Swaps in an antibody Fv modelled against an Imm33 domain protein

A tryptophan flanked by acidic residues, close to the C terminus, is the landmark of this site on the immunity protein Imm33 domain-containing protein from Burkholderiales. All structures and effects here come from computation, and none from experiment.

Target sequence: MSTLPRPDAPSPVLTGPGRCLATDKVVVDRQPVRFMYREAPMFAEDSGWRFLAGTESDEYMENPKHQRAHDLTVLASHDPSIVPHLEAPVGAAFQKPVKDGPFEDAGDWEADED

Starting Fv: VH: QVQLQESGPGLVKPSETLSLTCTVSGGSLLGLGKRSGWIRQPPGKGLEWIGSIKNFRKIYYNPSLKSRVTISVDTSKNQFSLKMNSMTAADTAVYYCARPVKNVRLDNSSLRQDKRIYWGQGTLVTVSS VL: QSALTQPPSVSGAPGQRVAISCTGSSANMGSRYRVHWYQQLPRTAPKLLIYGGSNRPSGVPDRFSGSQSGTSASLVITGLQPEDEADYFCQSRERRQRYLVFGTGTKVTVL

Predicted structure:
Amino acid sequence: MSTLPRPDAPSPVLTGPGRCLATDKVVVDRQPVRFMYREAPMFAEDSGWRFLAGTESDEYMENPKHQRAHDLTVLASHDPSIVPHLEAPVGAAFQKPVKDGPFEDAGDWEADED
Amino acid sequence: QVQLQESGPGLVKPSETLSLTCTVSGGSLLGLGKRSGWIRQPPGKGLEWIGSIKNFRKIYYNPSLKSRVTISVDTSKNQFSLKMNSMTAADTAVYYCARPVKNVRLDNSSLRQDKRIYWGQGTLVTVSS
Amino acid sequence: QSALTQPPSVSGAPGQRVAISCTGSSANMGSRYRVHWYQQLPRTAPKLLIYGGSNRPSGVPDRFSGSQSGTSASLVITGLQPEDEADYFCQSRERRQRYLVFGTGTKVTVL
């Protein structure tokens, strides 16, 4: 389940473009982020970050209605575990291979596509 | 589910331009982790990559073909296209469109990466007087 | 532009093991430049069989396996079945220019 920040915790301080894409599994169904990657920006204020729960089927991912733009601060508030990685450069990818475990470098995700 | 279909002429005269279109149905042409590309196969021979586009923003071409190939996208029709100028008999081949898809999925509660490629049926293009 | 080298054909009886080699160079094969394998049944488009050297996509039987060492890779089919009669291609990526390179192809015949 999602974990909210303590009421007295400051909002995450983010530099740079503040928008991202995430699937509805993360934002609507409130599942934790288990996969995140950064690609070149595609729209205004796009950070390049993309967030997945890991439960998305191929068919789910083929429906564009399930992938929407959001403020990064919304994602960070929903799942604070993403925050330490948000300054990583375009091309970075991180995954949680074990449920409730830490993010690890997902090194072989599209690494050779730029 | 997702299907790709090539369309275009099967016969092209030497020196003319080939124009092929790939229509994607049952899914969106572009999206997270998606790319699309063209591959050809001369009869009885191996596969040759022509070029690819990622999320309609970055196009990669086979260096040996780059001077005469253009790949483009029409998102309103869910299509991507190939134009190849100055066709010769050596360009006679079956032309395929292909769409690699990467995803992550759970396997015994562990997250893993997976890959699938959707292919069109292929269309034979003959270059002949 | 160089291709990856494969034997033109291999054969085996049903139930046997066959192996297909794929040889490249340091420019297109190594620990960072993993080999992919495709099966092409007669008159059909290729199908991804192995990616990243040894990974099977969902739906590919475990009798297909891949391995890679140095500038050489291998696809192994155990328990050979009649439907495995097809052409098999390896594929890698040229290191500096990022273009895809296919192997010369191997026809598998089931006796």

Binder residues are marked HC (heavy chain) or LC (light chain), and unmarked residues are the target's. Numbering is sequential along each chain and follows no antibody scheme. Each mutant is compared with the template, the best design so far, which at first is the starting Fv.

1. What happens with HC R35Y and HC S109Y, where the CDR-H1 arginine rests against E113 and the CDR-H3 serine grazes R34, P97 and K99? The pair is predicted to be strongly deleterious. The mutant cannot be placed reliably on the target. Losing a positive charge beside the acidic tail may hurt, as may the bulk of either ring.

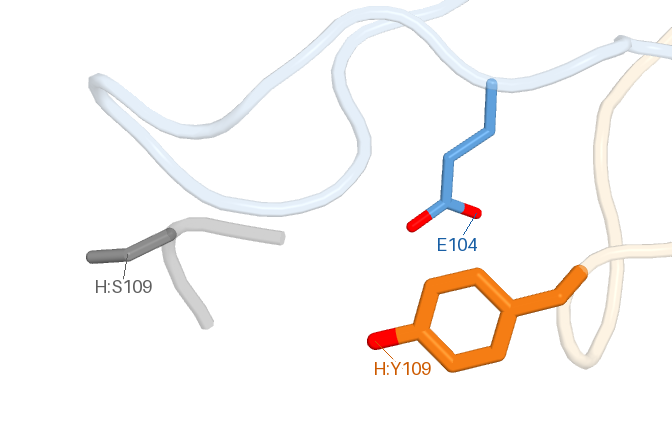
HC S109Y is overlaid on the template's pose near E104, with the old side chain gray, the new one orange and target residues blue. Here and below, any dashes link polar atoms that lie close in one sampled model; a bond that most other predictions lack is treated as absent in the text.

2. HC G31 brushes Q67, HC R99 forms a salt bridge with E62, and HC L111 lies against R34, F35, G54, K96 and P97, with a backbone hydrogen bond to P97. How do HC G31Y, R99P and L111Y fare together? They underperform badly in silico, leaving no dependable binding mode. Proline cannot keep the salt bridge, and either tyrosine could crowd its surroundings.

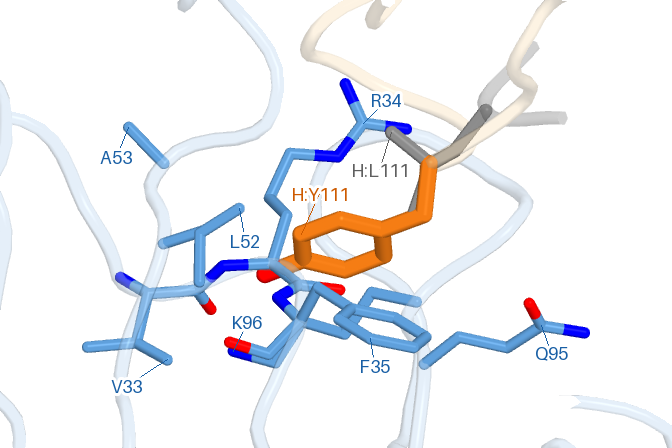
HC L111Y is overlaid on the template's pose beside R34, F35, Q95 and K96.

3. What follows from HC N103L, HC R105L and LC R93S? The asparagine hydrogen-bonds to D58 and the E56 backbone, HC R105 pairs with D58, and LC R93 just reaches D112 and E113. Predicted binding falls sharply, and the complex is too uncertain to read. Leucine offers neither charge nor a side-chain hydrogen bond, so D58 plausibly loses its partners.

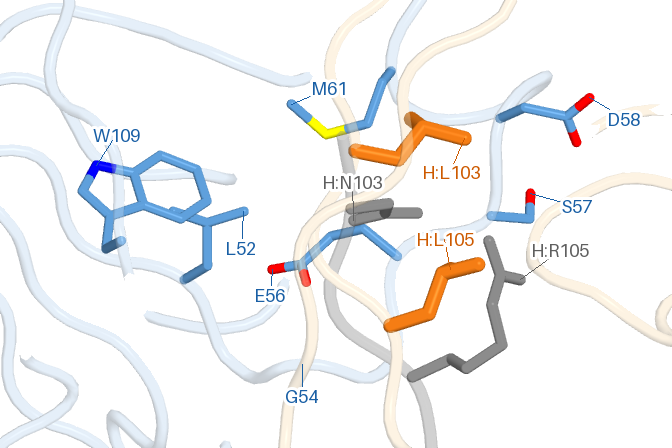
HC N103L and R105L are shown near E56, D58 and M61.

4. HC G33 skims Y37, HC S109 grazes R34, P97 and K99, and HC L111 nestles by F35 and P97. What do HC G33P, S109L and L111I do? They are predicted to diminish binding greatly. No trustworthy pose emerges. Isoleucine keeps the hydrophobic character but branches nearer the backbone, while proline could reshape CDR-H1; the effects cannot be separated.

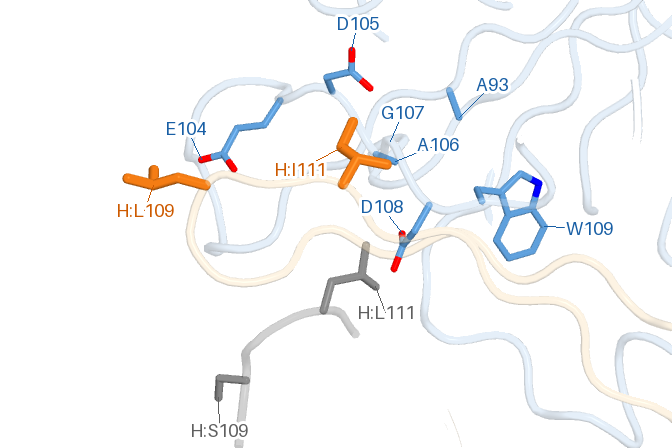
HC L111I and S109L are overlaid on the template's pose near E104, A106 and W109.

5. How does a mutant with HC R57D, V101Q and L111P compare, given that the arginine leans on M42, the valine barely reaches E62 and the leucine sits by F35 and P97? It does far worse in silico, with no convincing placement. Aspartate brings negative charge toward an acidic target, and proline removes a backbone NH that may serve the bond to P97.

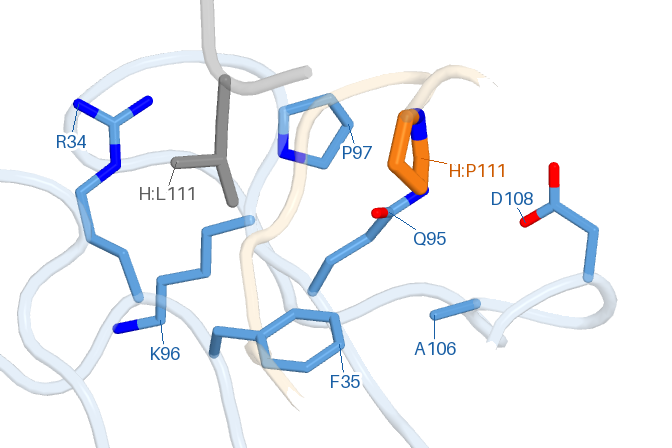
HC L111P is overlaid on the template's pose among R34, F35, K96 and P97.

6. HC K34 makes a salt bridge with E62, and HC V104 presses on F35. What is the effect of HC K34G with V104A? The combination is predicted to be highly deleterious. Its position on the target is unresolved. Trimming both side chains probably costs a charge pair and some hydrophobic contact, in unknown proportions.

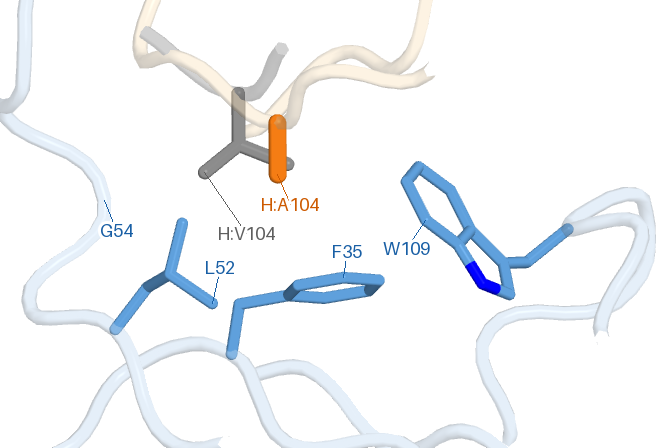
HC V104A is shown with F35, L52, G54 and W109.

7. What about HC G31Q and LC R98Y, at positions that only brush Q67 and the E113–D114 tip, respectively? This mutant underperforms by a wide margin in silico and yields no credible pose. Such faint contacts do not explain the loss. One possibility is that CDR-H1 needs the flexibility of glycine here.

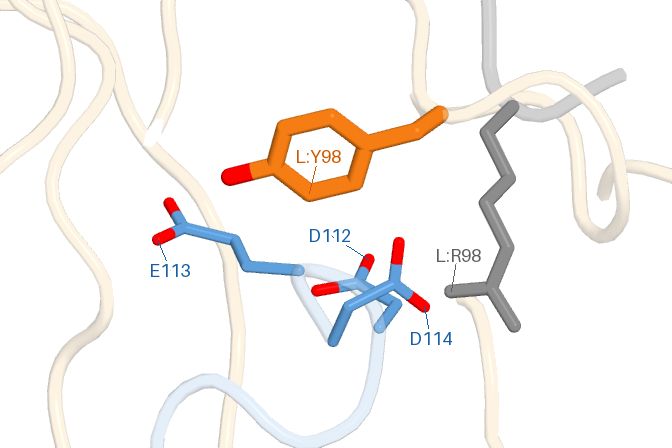
LC R98Y is overlaid on the template's pose beside D112, E113 and D114.

8. HC R35 rests on E113, HC N55 on M42, and HC Q113 on W109 while hydrogen-bonding to Q95. What comes of HC R35K, N55Q and Q113F? The swaps are predicted to boost binding, and all three enter the template. HC K35 now meets D114, HC Q55 stays on M42, and HC F113 settles against F35, Q95, A106, D108 and W109. HC L106 gains a backbone hydrogen bond with G54, while HC L111 leaves F35. A ring plausibly suits this aromatic patch better than an amide, though no swap is tested alone.

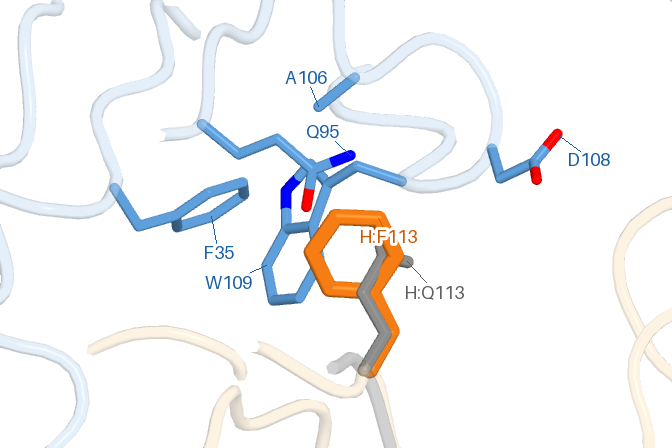
HC Q113F is shown amid F35, Q95, A106, D108 and W109.

9. In this template, HC R57 has no lasting contact, and LC R34 in CDR-L1 grazes D108 and E110. Where do HC R57G and LC R34K lead? They are predicted to be neutral, so the template stands. The glycine makes no stable contact either, the lysine lies against E110, and HC K58 reaches M42. HC N103 loses its bond to the E56 backbone, and HC F113 slips off Q95. Keeping a positive charge by the tail may explain the tolerance.

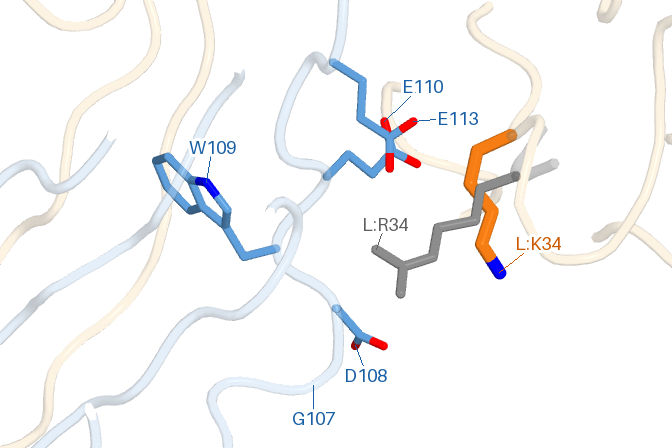
LC R34K is shown near D108, W109 and E110.

10. What results from LC N55K and R98G, when the CDR-L2 asparagine only skims D108 and the CDR-L3 arginine holds nothing consistently? The pair is predicted to be beneficial, and both swaps carry forward. LC K55 forms a salt bridge with D108. The backbones of LC G98 and Q97 hydrogen-bond to D114, which LC Q97 also rests against, while HC F113 loses touch with Q95. Lysine complements the acid, and glycine may let the loop approach the tail.

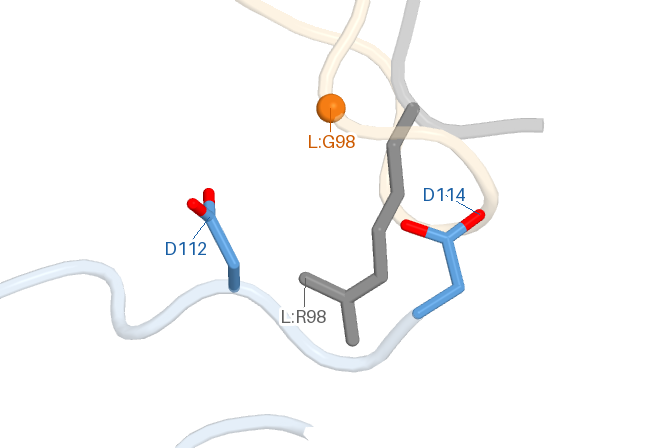
LC R98G is shown by D112 and D114, with the old binder overlaid on the new pose.

11. HC L106 lightly touches R34, G54 and T55, and LC R34 now has a salt bridge with D108 and a backbone hydrogen bond to E110. How do HC L106F and LC R34F perform? The mutant underperforms in silico. The HC ring lies on R34 and G54, and the LC ring on D108 and E110, without the salt bridge. Hydrogen bonds from HC Y60 to D114, HC K102 to W109 and HC S109 to R34 disappear. Added packing apparently fails to repay the polar losses.

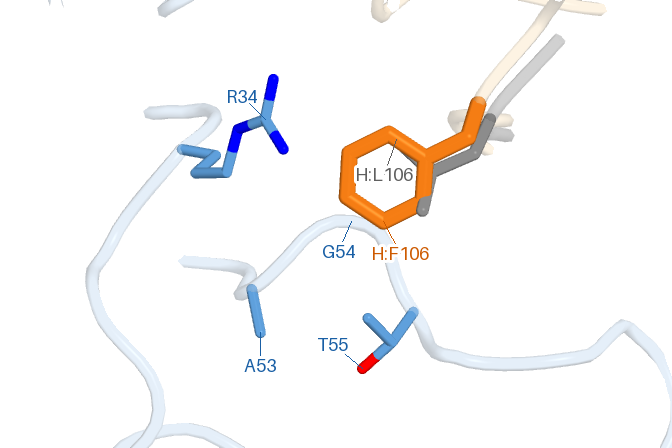
HC L106F is shown beside R34, G54 and T55.

12. Suppose HC V101R, at a position with no persistent contact, accompanies HC L106F near G54 and LC R34F at the D108 salt bridge. What then? Predicted binding drops steeply, and no reliable pose remains. Only the arginine distinguishes this from the previous mutant, so it appears harmful in this setting, perhaps by disturbing CDR-H3.

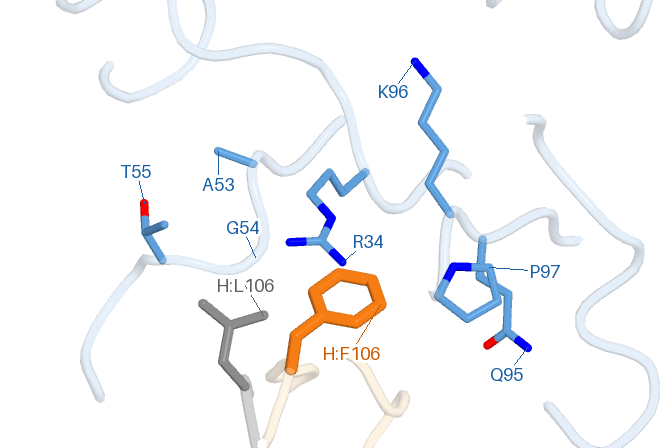
HC L106F is shown with R34, G54, K96 and P97.

13. HC L32 fits against L21, R50, M61 and Q67, with a backbone hydrogen bond to Q67. What if HC L32M joins HC V101R and L106F, whose template residues touch little or nothing? The set is predicted to be severely deleterious. The methionine trades M61 for L52, the arginine forms salt bridges with D58 and E62, and the phenylalanine meets R34, G54 and K96, bonding to G54 through its backbone. Despite further gains, hydrogen bonds from HC S28 to E62, HC K34 to M61 and HC K102 to W109 vanish. The new charge pairs may come at the cost of the existing fit.

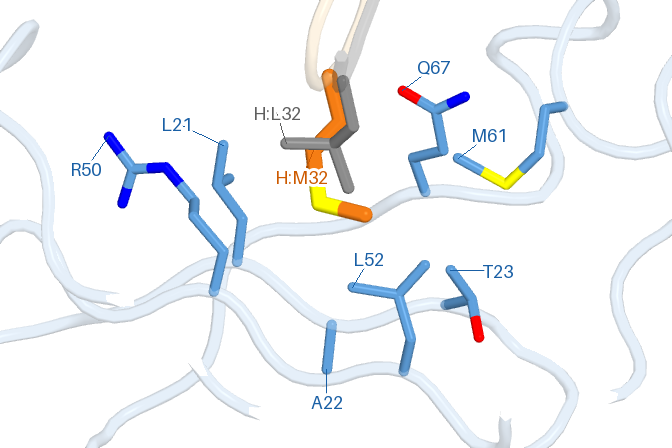
HC L32M is shown among L21, R50, L52, M61 and Q67.

14. How does HC L32M, in the pocket by L21 and M61, combine with LC R34F, where arginine pairs with D108? Binding is predicted to diminish greatly. The methionine keeps the leucine's contacts and adds A22; the phenylalanine keeps the E110 backbone bond but not the salt bridge. HC Q55 gains a hydrogen bond to E39, yet HC F56 leaves M42 and F43, and LC R93 parts from D112. Both methionine mutants fare poorly, hinting that the more compact leucine seats CDR-H1 better.

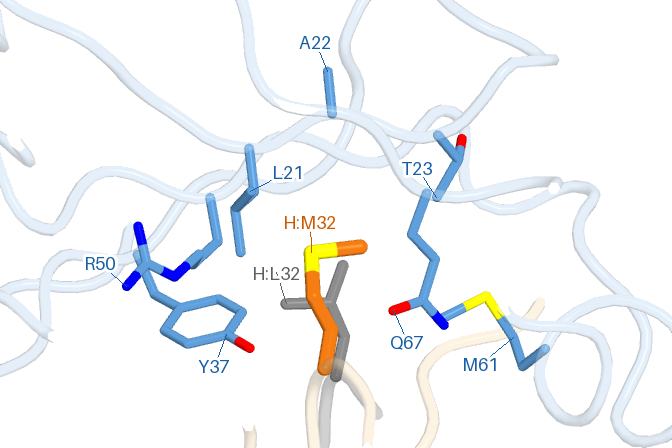
HC L32M is shown with L21, A22, R50, M61 and Q67.

15. HC G31 brushes Q67, while HC K102 lies on W109 and hydrogen-bonds to the backbones of W109 and E110. What do HC G31D and K102I bring? They underperform heavily in silico, with no settled pose. Isoleucine cannot supply lysine's side-chain hydrogen bonds, and the pair makes the binder less positive against an acidic surface.

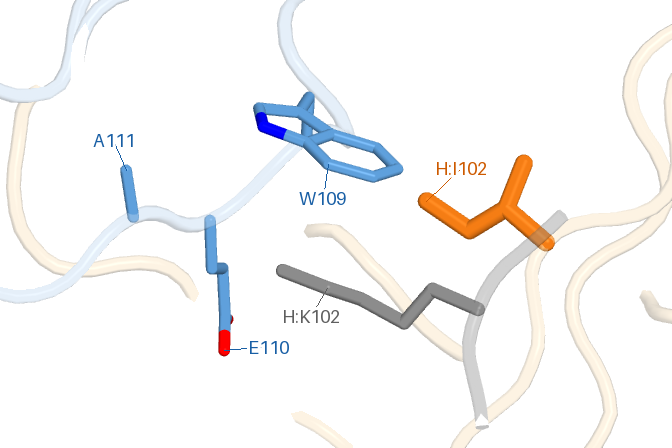
HC K102I is shown next to W109, E110 and A111.

The best design is mutant 10, carrying HC R35K, N55Q and Q113F plus LC N55K and R98G. It far outperforms the start in silico, with a confidently modelled interface.

Final Fv: VH: QVQLQESGPGLVKPSETLSLTCTVSGGSLLGLGKKSGWIRQPPGKGLEWIGSIKQFRKIYYNPSLKSRVTISVDTSKNQFSLKMNSMTAADTAVYYCARPVKNVRLDNSSLRFDKRIYWGQGTLVTVSS VL: QSALTQPPSVSGAPGQRVAISCTGSSANMGSRYRVHWYQQLPRTAPKLLIYGGSKRPSGVPDRFSGSQSGTSASLVITGLQPEDEADYFCQSRERRQGYLVFGTGTKVTVL

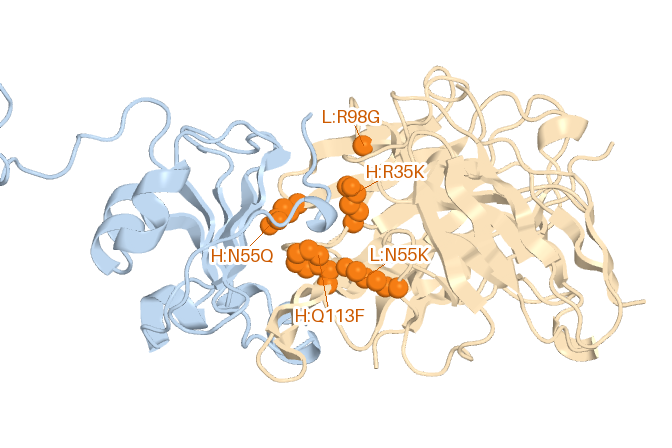
The final complex shows the target in pale blue, the binder in pale orange and side chains changed from the start as orange spheres.

The predictions favor a binder that surrounds hydrophobic contacts with positive charge. The F35–W109 patch suits an aromatic ring at HC 113, supported by HC V104 and K102. HC L32 occupies the pocket by L21 and M61, and HC F56 covers M42 and F43. Among the acids, E62 takes HC K34 and R99, D58 a hydrogen bond from HC N103, D108 takes LC R34 and K55, and D112 takes HC K35, HC K54 and LC R93. Glycine at LC 98 accompanies backbone bonding to D114.

The predictions argue against replacing these charged or polar partners with hydrophobic residues, against methionine at HC 32 or arginine at HC 101, and against altering HC G31 or L111. These cautions come from combined swaps, so the role of any one position remains tentative.